# Shaping an antibody against a helix-turn-helix domain

The target was a helix-turn-helix domain-containing protein from Ktedonobacterales, and the sequence used may be just one domain of it. The site centred on one short helix, along with the loops at either end and parts of neighbouring strands and helices.

Target sequence: MSQRRSDVVLAPVMQSGDVPLLLLTITQAAQRLNVSRSLLYDLVLSGEMVSIKIKKARRIPVAELEAFIQKQLQGGKDDE

The binder was an antibody Fv, made of a heavy-chain (HC) and a light-chain (LC) variable domain.

Starting design: VH: EVKLHQSGAELVNPGASVKISCKAPGYTFDYQRIEWVKQRPGHGLEWIGEININNGKTNYNEKFKDKATFTADTSSNTAYMQLSSLTSDDSAVYYCAKEAFAYWGQGTTVTVSS VL: DIELTQSPSSMYASLGERVTITCKASQDTDYYFNWFQQKPGKSPKTLIYHADELQDGVPSRFSGSGSGQDYSLIISSLEFEDMGIYYCLQLYKGPRTFGGGTKLELK

Co-folded model of the target and the binder:
Amino acid sequence: MSQRRSDVVLAPVMQSGDVPLLLLTITQAAQRLNVSRSLLYDLVLSGEMVSIKIKKARRIPVAELEAFIQKQLQGGKDDE
Amino acid sequence: EVKLHQSGAELVNPGASVKISCKAPGYTFDYQRIEWVKQRPGHGLEWIGEININNGKTNYNEKFKDKATFTADTSSNTAYMQLSSLTSDDSAVYYCAKEAFAYWGQGTTVTVSS
Amino acid sequence: DIELTQSPSSMYASLGERVTITCKASQDTDYYFNWFQQKPGKSPKTLIYHADELQDGVPSRFSGSGSGQDYSLIISSLEFEDMGIYYCLQLYKGPRTFGGGTKLELK
Repeated sequence: MSQRRSDVVLAPVMQSGDVPLLLLTITQAAQRLNVSRSLLYDLVLSGEMVSIKIKKARRIPVAELEAFIQKQLQGGKDDE
Repeated sequence: EVKLHQSGAELVNPGASVKISCKAPGYTFDYQRIEWVKQRPGHGLEWIGEININNGKTNYNEKFKDKATFTADTSSNTAYMQLSSLTSDDSAVYYCAKEAFAYWGQGTTVTVSS
Repeated sequence: DIELTQSPSSMYASLGERVTITCKASQDTDYYFNWFQQKPGKSPKTLIYHADELQDGVPSRFSGSGSGQDYSLIISSLEFEDMGIYYCLQLYKGPRTFGGGTKLELK
């Protein structure tokens, strides 16, 4: 059974203002996944969590959190 | 409080092998990469390599690929490093670490007798 | 391999003094840079990861900064407990590599 991204949709991360965030800091991403910041950092370092750079700032797209969760629901294996 | 628990000190003969364990907290099913580091007085710190406990994938520093062998036991959440063909140059404190070195073990002293 | 040149190799400083330790990488490390402290006979303790992220439980007098090839660890007001050896570490490319250490001693 292939992984289905449409099964996992995260609620937007809200700042003090009214606009939901599409890109998260490492700290925000860790909070959303309820994991330590250092684990999130390790996931980025290993490539398990894709990140992007906007100038000097590293950010994690919410879509990558969704993809990560979906992979974990499928057991996190590359079985064929 | 120790996040990673390593096996105790070893006194071994030249030419022998030793196997060091590194136990992560035994309640998690997270992906965990365990790093291994060698520290000798006057020689600083050297990265030996890493192992992913969940899938067994390894990445060795080329300098250590013929010296160190990593294994893991997923059920006990324990990583192992075996050092082979020991010489006096292998006498050191060996550390494990996890989560991109955010947490370190207490160290295991290996002493190779002359 | 990425070489890390840490400066100074040792220093003396007084309580309350601002201390800055620097680390220069032989190439860009893109913020994949950690700082840790090791006291005599003890295991290392990570202070900063990802260049400027303070590890949980580490006092706020510690901070990190830098980018590219140049990174700094800053202790805003030195405390007696801060004695030890400080190391930088890069995790960007190739084998992980460490700085040579900075021995910090109190006057």

Residues are numbered sequentially along each chain, not by an antibody convention, and binder residues carry an HC or LC label. All structures and outcomes here were predicted by computer, not measured in the lab.

The target's central helix ran from R37 to S46, with a basic patch of K53, K56 and R58 nearby. A script chose substitutions and applied them to the best design so far, called the reference, which was replaced only when a new design improved on it.

## The basic patch and the edges of the site

The first design carried LC D30W, and the modelled interface deteriorated sharply. In CDR-L1, the aspartate had formed salt bridges with the target's K53 and R58. With tryptophan there, the binder could not be placed reliably at all. Replacing a small anion with a large neutral ring probably removed an electrostatic anchor, and may also have crowded the patch.

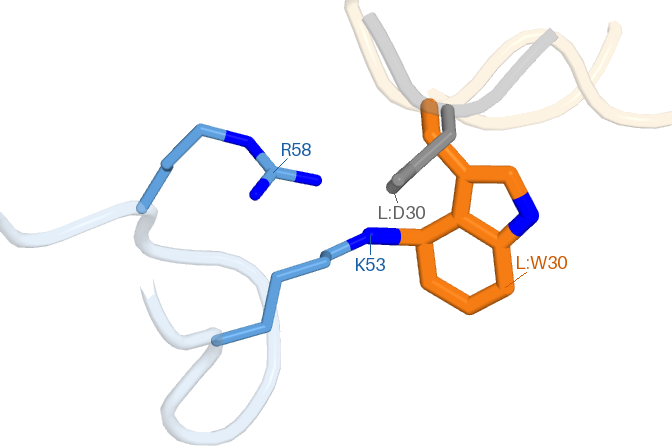
LC D30W beside target K53 and R58, with the old side chain in gray, the new one in orange and target residues in blue. In every panel, a dashed line is a polar contact in that particular model; some don't hold up in repeat predictions, and the text doesn't count them.

With HC D30N and LC E53D together, the modelled interface improved. HC D30, in CDR-H1, had made no lasting contact, while the asparagine brushed the target's Q72, G75 and G76. In CDR-L2, the shorter aspartate gave up the glutamate's salt bridge and only grazed target R37. LC Y32 also lost touch with target V44. These contacts do not explain the gain, and neither substitution was tested alone. Both were carried forward in the new reference.

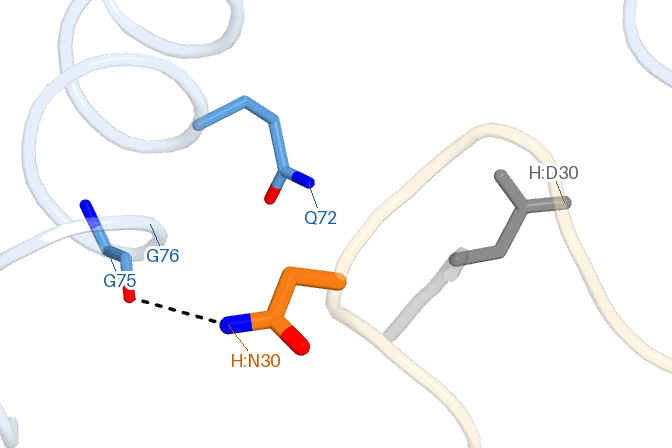
HC D30N near target Q72, G75 and G76, with the old binder laid onto the new pose.

## Along the central helix

Pairing HC A100P with LC Y32M made the modelled interface deteriorate. In CDR-H3, proline kept the alanine's contacts with target Y41 and D42 and added L45, and an unfavourable approach between HC E35 and target D42 disappeared. In CDR-L1, however, the tyrosine had lain against target Y41, L45 and R58, hydrogen bonding to the arginine, whereas methionine reached only L45. Losing the ring's broad surface may have been the cost, though proline's constraint on the backbone could also have contributed.

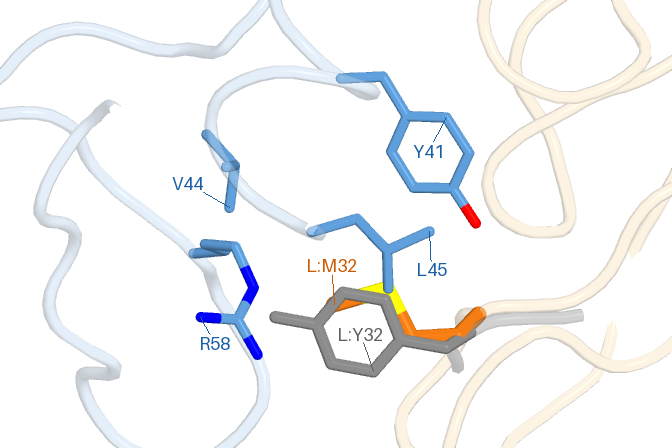
LC Y32M with target Y41, V44, L45 and R58.

HC E99Y caused a large deterioration in the modelled interface. This CDR-H3 glutamate had hydrogen bonded to the target's S36 and S38 and to the backbone of L39. That is a natural place for a carboxylate, because the first turn of a helix exposes unpaired backbone NH groups. Tyrosine still touched S38 and L39, but it made none of those bonds and the pose shifted.

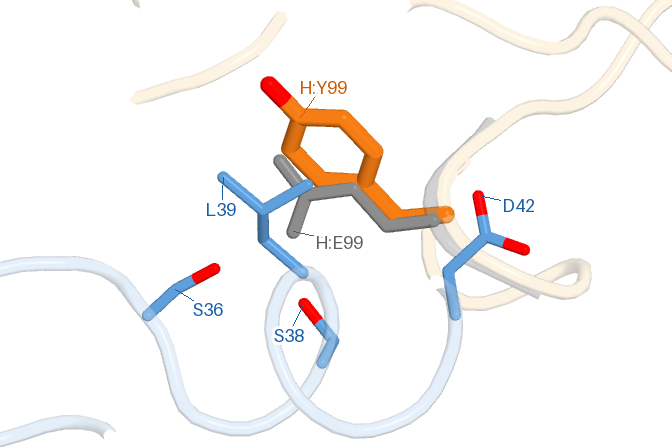
HC E99Y with target S36, S38, L39 and D42.

The modelled interface also deteriorated under HC E99L combined with HC Y103T. Leucine stayed against target S38 and L39, but its side chain cannot hydrogen bond, and the glutamate's network was gone. Further along CDR-H3, threonine lost the tyrosine's faint contact with S38. A new contact between HC F29 and target L39 did not compensate. The missing hydrogen bonds were the likelier cause, although the pairing prevented a clean attribution.

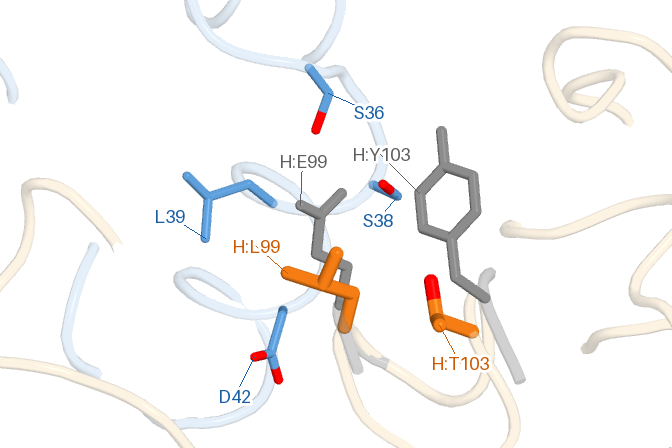
HC E99L and HC Y103T with target S36, S38, L39 and D42.

## CDR-L1 between helix and strand

LC Y31M and LC Y32F came next, and the modelled interface improved. LC Y31 had only skimmed target Y41, K53 and K56, while methionine settled against K56, as did LC S67. Phenylalanine gave up the tyrosine's hydrogen bond to target R58 but kept its contacts with Y41, L45 and R58 and added V44. The hydroxyl therefore seemed dispensable, and a plain ring plausibly suited this largely nonpolar surface. The credit could not be divided, and both substitutions entered the reference.

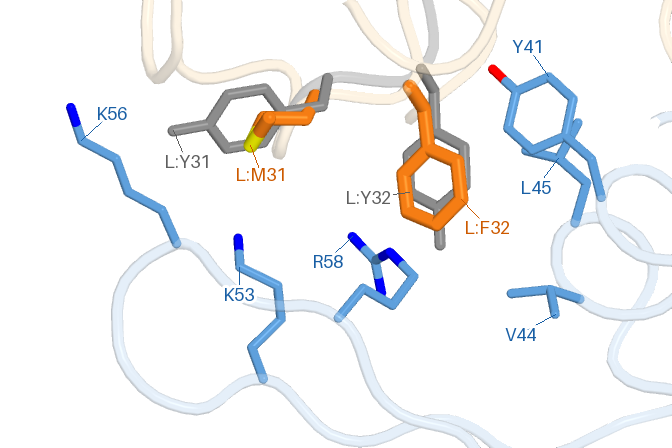
LC Y31M and LC Y32F among target Y41, V44, L45, K53, K56 and R58.

## The heavy-chain side and the rim

When HC Y31R was combined with LC D56W, the modelled interface deteriorated. The CDR-H1 tyrosine had nestled against target L39, D42, L43 and E48 and hydrogen bonded to S46. Arginine traded that seat for salt bridges with target E48 and D78, and HC N55 gained a hydrogen bond to D78. In CDR-L2, tryptophan lost the aspartate's salt bridge to target R37 and found no stable partner, while LC M31 slipped off target K56. Either substitution could have done the damage, and the new charge pairs did not offset it.

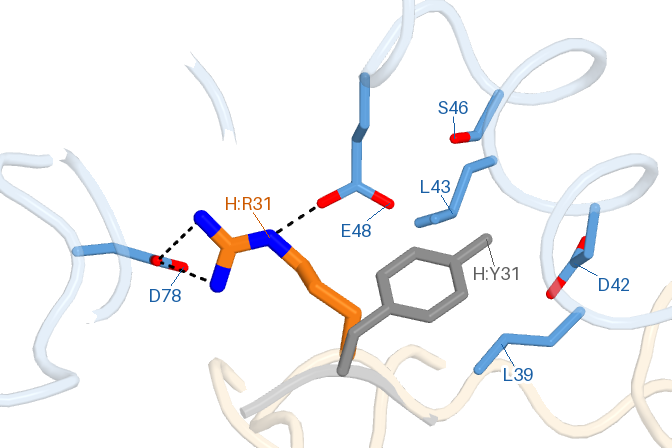
HC Y31R with target L39, D42, L43, S46, E48 and D78.

HC Y103F left the modelled interface essentially unchanged. Both rings merely grazed target S38, so the hydroxyl appeared to contribute little. The reference kept its tyrosine.

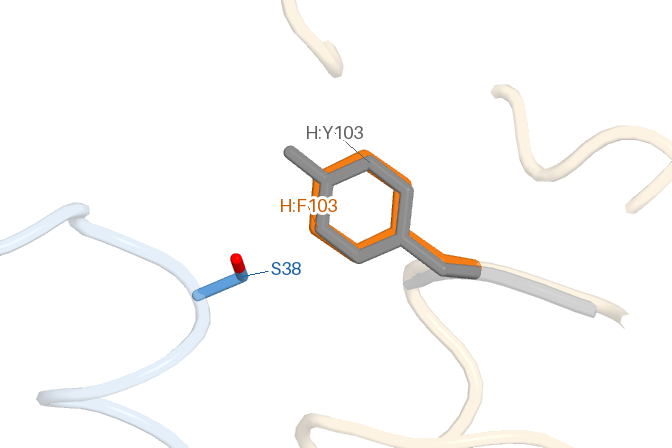
HC Y103F next to target S38.

With HC Y31K alone, the modelled interface deteriorated. Lysine retained only the contact with target E48, losing L39, D42, L43 and the hydrogen bond to S46. With no second substitution to blame, this suggested that the tyrosine's fit against the helix was worth more than a positive charge near acidic residues.

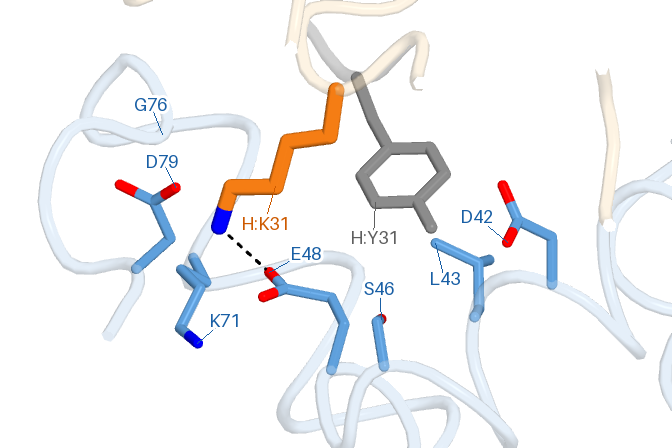
HC Y31K with target D42, L43, S46, E48, K71, G76 and D79.

After HC F29L, the modelled interface held about steady. The CDR-H1 phenylalanine had rested on target V35, L39, F68 and Q72. Leucine kept all but Q72, and HC Y27 picked up a contact with L39. This hydrophobic patch seemed content with either an aromatic or an aliphatic side chain. The substitution was not carried forward.

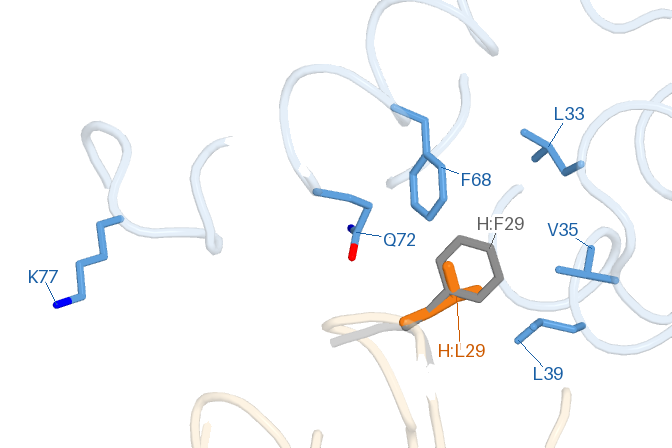
HC F29L with target L33, V35, L39, F68, Q72 and K77.

A design with HC Y31N and LC D30Q saw the modelled interface deteriorate. Of the tyrosine's partners, the small asparagine reached only target L43. Glutamine kept the backbone hydrogen bond that LC D30 made to target R58, but the salt bridges to K53 and R58 gave way to a neutral hydrogen bond with K53. Both losses echoed earlier results at these positions, and their shares could not be separated.

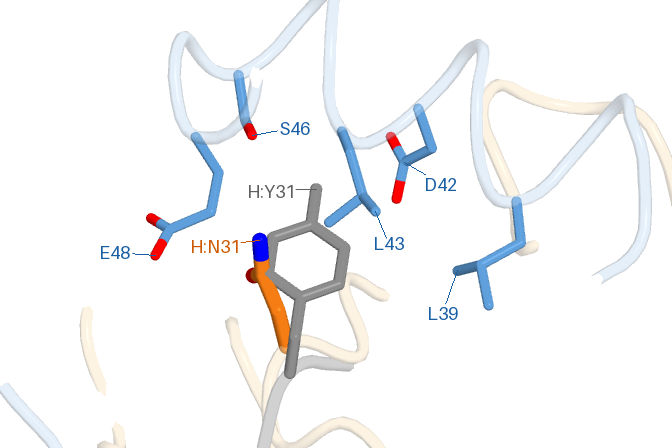
HC Y31N with target L39, D42, L43, S46 and E48.

## Around target Y41 and the start of the helix

HC Y103H with LC H50I led the modelled interface to deteriorate. Histidine at HC 103 brushed target S38 much as tyrosine had. In CDR-L2, LC H50 had touched target I26, Y41 and R58 and hydrogen bonded to R58, but isoleucine kept only Y41. Elsewhere, HC E99 and LC D30 lost their backbone hydrogen bonds with target L39 and R58 respectively, and LC M31 left K56. Losing the polar ring at LC 50 was the more plausible cause, though it was not isolated.

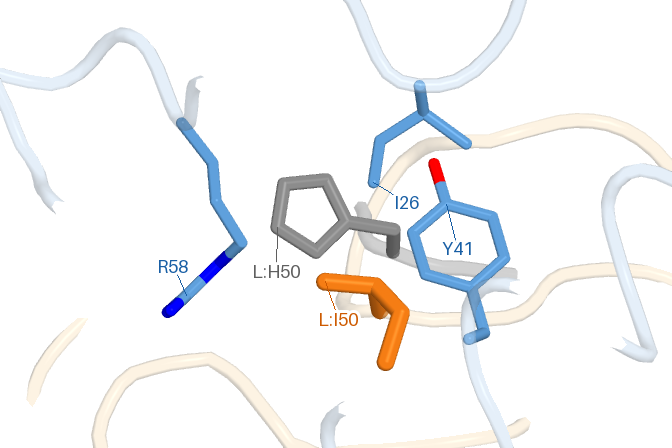
LC H50I with target I26, Y41 and R58.

On HC E99D, the modelled interface deteriorated greatly. Aspartate has the same charge as glutamate and is one methylene shorter. It still touched target S38 and L39, but lost the hydrogen bonds at the start of the helix and sat close to the like-charged D42. LC M31 and LC H50 also lost their packing against target K56 and R58. Taken with the tyrosine and leucine variants, this implied that the position needed both a carboxylate and the reach to place it.

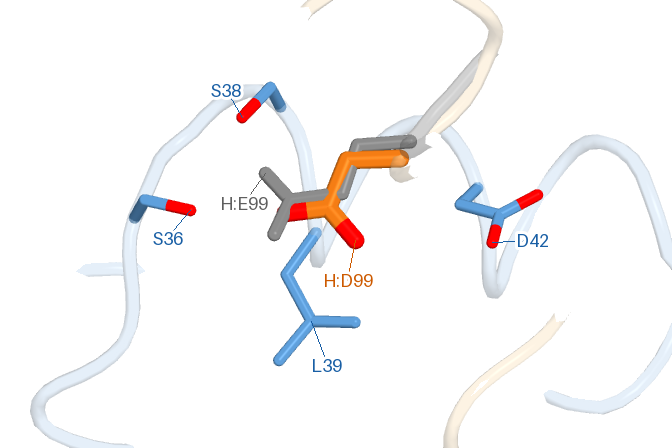
HC E99D with target S36, S38, L39 and D42.

The modelled interface deteriorated with HC N30W plus LC F32I. Tryptophan leaned more firmly on target Q72 than asparagine had, but neighbouring HC F29 lost target F68. Isoleucine kept target Y41, L45 and R58 while losing V44, and LC S67 gained a hydrogen bond to target K56. Poorer hydrophobic packing at either spot could have been responsible.

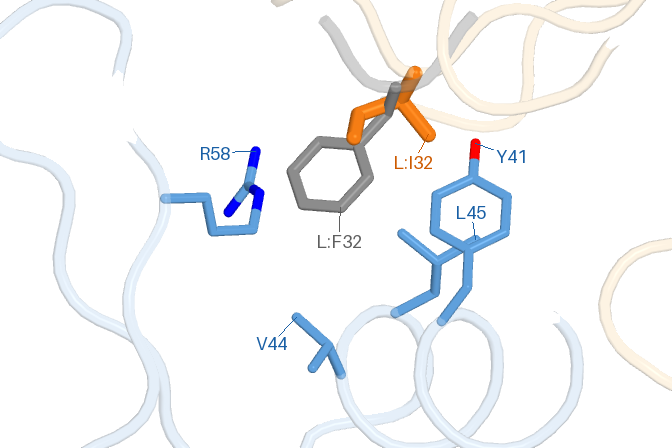
LC F32I with target Y41, V44, L45 and R58.

LC Y49L, a single framework substitution, improved the modelled interface. The tyrosine had contacted target R37, S38 and Y41 and hydrogen bonded to R37, whereas leucine kept only S38 and Y41. LC D53 now lay against both R37 and Y41 and hydrogen bonded to Y41, while LC N34 lost its hydrogen bond to Y41 and LC F32 lost its contact there. The smaller side chain may have made room for a better arrangement around those target residues. This design became the reference.

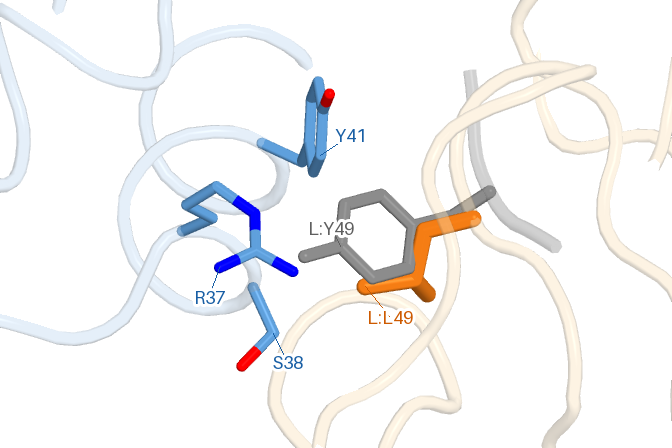
LC Y49L with target R37, S38 and Y41.

Under HC R33S and LC F32N, the modelled interface deteriorated. The CDR-H1 arginine had formed a salt bridge with target D42 and rested against S46, but serine hardly reached D42. Asparagine kept target L45 and lost the phenylalanine's contacts with V44 and R58. LC S67 again gained a hydrogen bond to target K56, which was not enough. The lost charge pair and the lost ring were both credible causes.

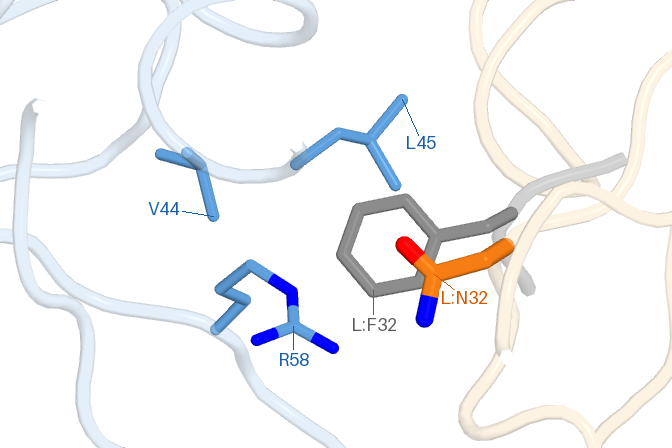
LC F32N with target V44, L45 and R58.

## The whole complex

The best design overall was the one that introduced LC Y49L, and it also carried HC D30N, LC Y31M, LC Y32F and LC E53D. Its modelled interface was greatly improved over the start, although the prediction was only moderately confident. In this model, LC D53 formed a salt bridge with target R37, and HC N30 made a backbone hydrogen bond with target Q72.

Final design: VH: EVKLHQSGAELVNPGASVKISCKAPGYTFNYQRIEWVKQRPGHGLEWIGEININNGKTNYNEKFKDKATFTADTSSNTAYMQLSSLTSDDSAVYYCAKEAFAYWGQGTTVTVSS VL: DIELTQSPSSMYASLGERVTITCKASQDTDMFFNWFQQKPGKSPKTLILHADDLQDGVPSRFSGSGSGQDYSLIISSLEFEDMGIYYCLQLYKGPRTFGGGTKLELK

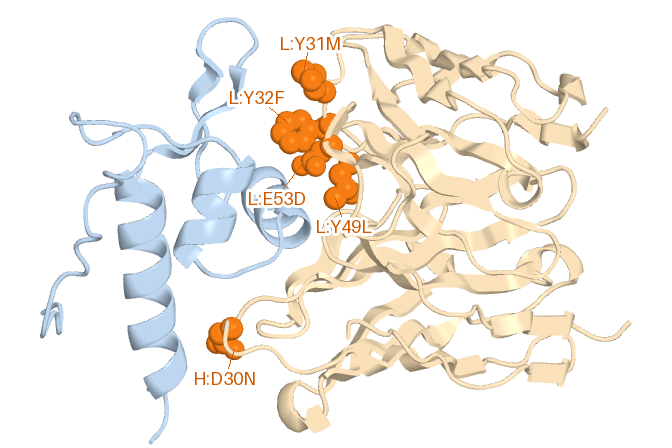
The final complex, with the target in pale blue, the binder in pale orange and side chains that differ from the start as orange spheres.

## What this target wants from a binder

The predictions favoured a binder that held the central helix along its length and met the basic patch with an acid. Single substitutions gave the firmest evidence. They supported glutamate at HC 99 for target S36, S38 and the L39 backbone, aspartate at LC 30 for K53 and R58, and tyrosine at HC 31 against D42, L43, S46 and E48. At LC 49, beside target S38 and Y41, leucine was preferred to tyrosine.

Paired substitutions pointed less firmly to an aromatic ring at LC 32 over target V44, L45 and R58, arginine at HC 33 for D42, histidine at LC 50 for Y41 and R58, and aspartate at LC 56 for R37. There was some freedom at HC 29, where leucine matched phenylalanine, and at HC 103, where phenylalanine matched tyrosine.

The predictions argued against shortening or neutralising HC E99, putting a bulky neutral ring at LC 30, or trading the close fit of HC Y31 for a positive charge aimed at the target's nearby acids.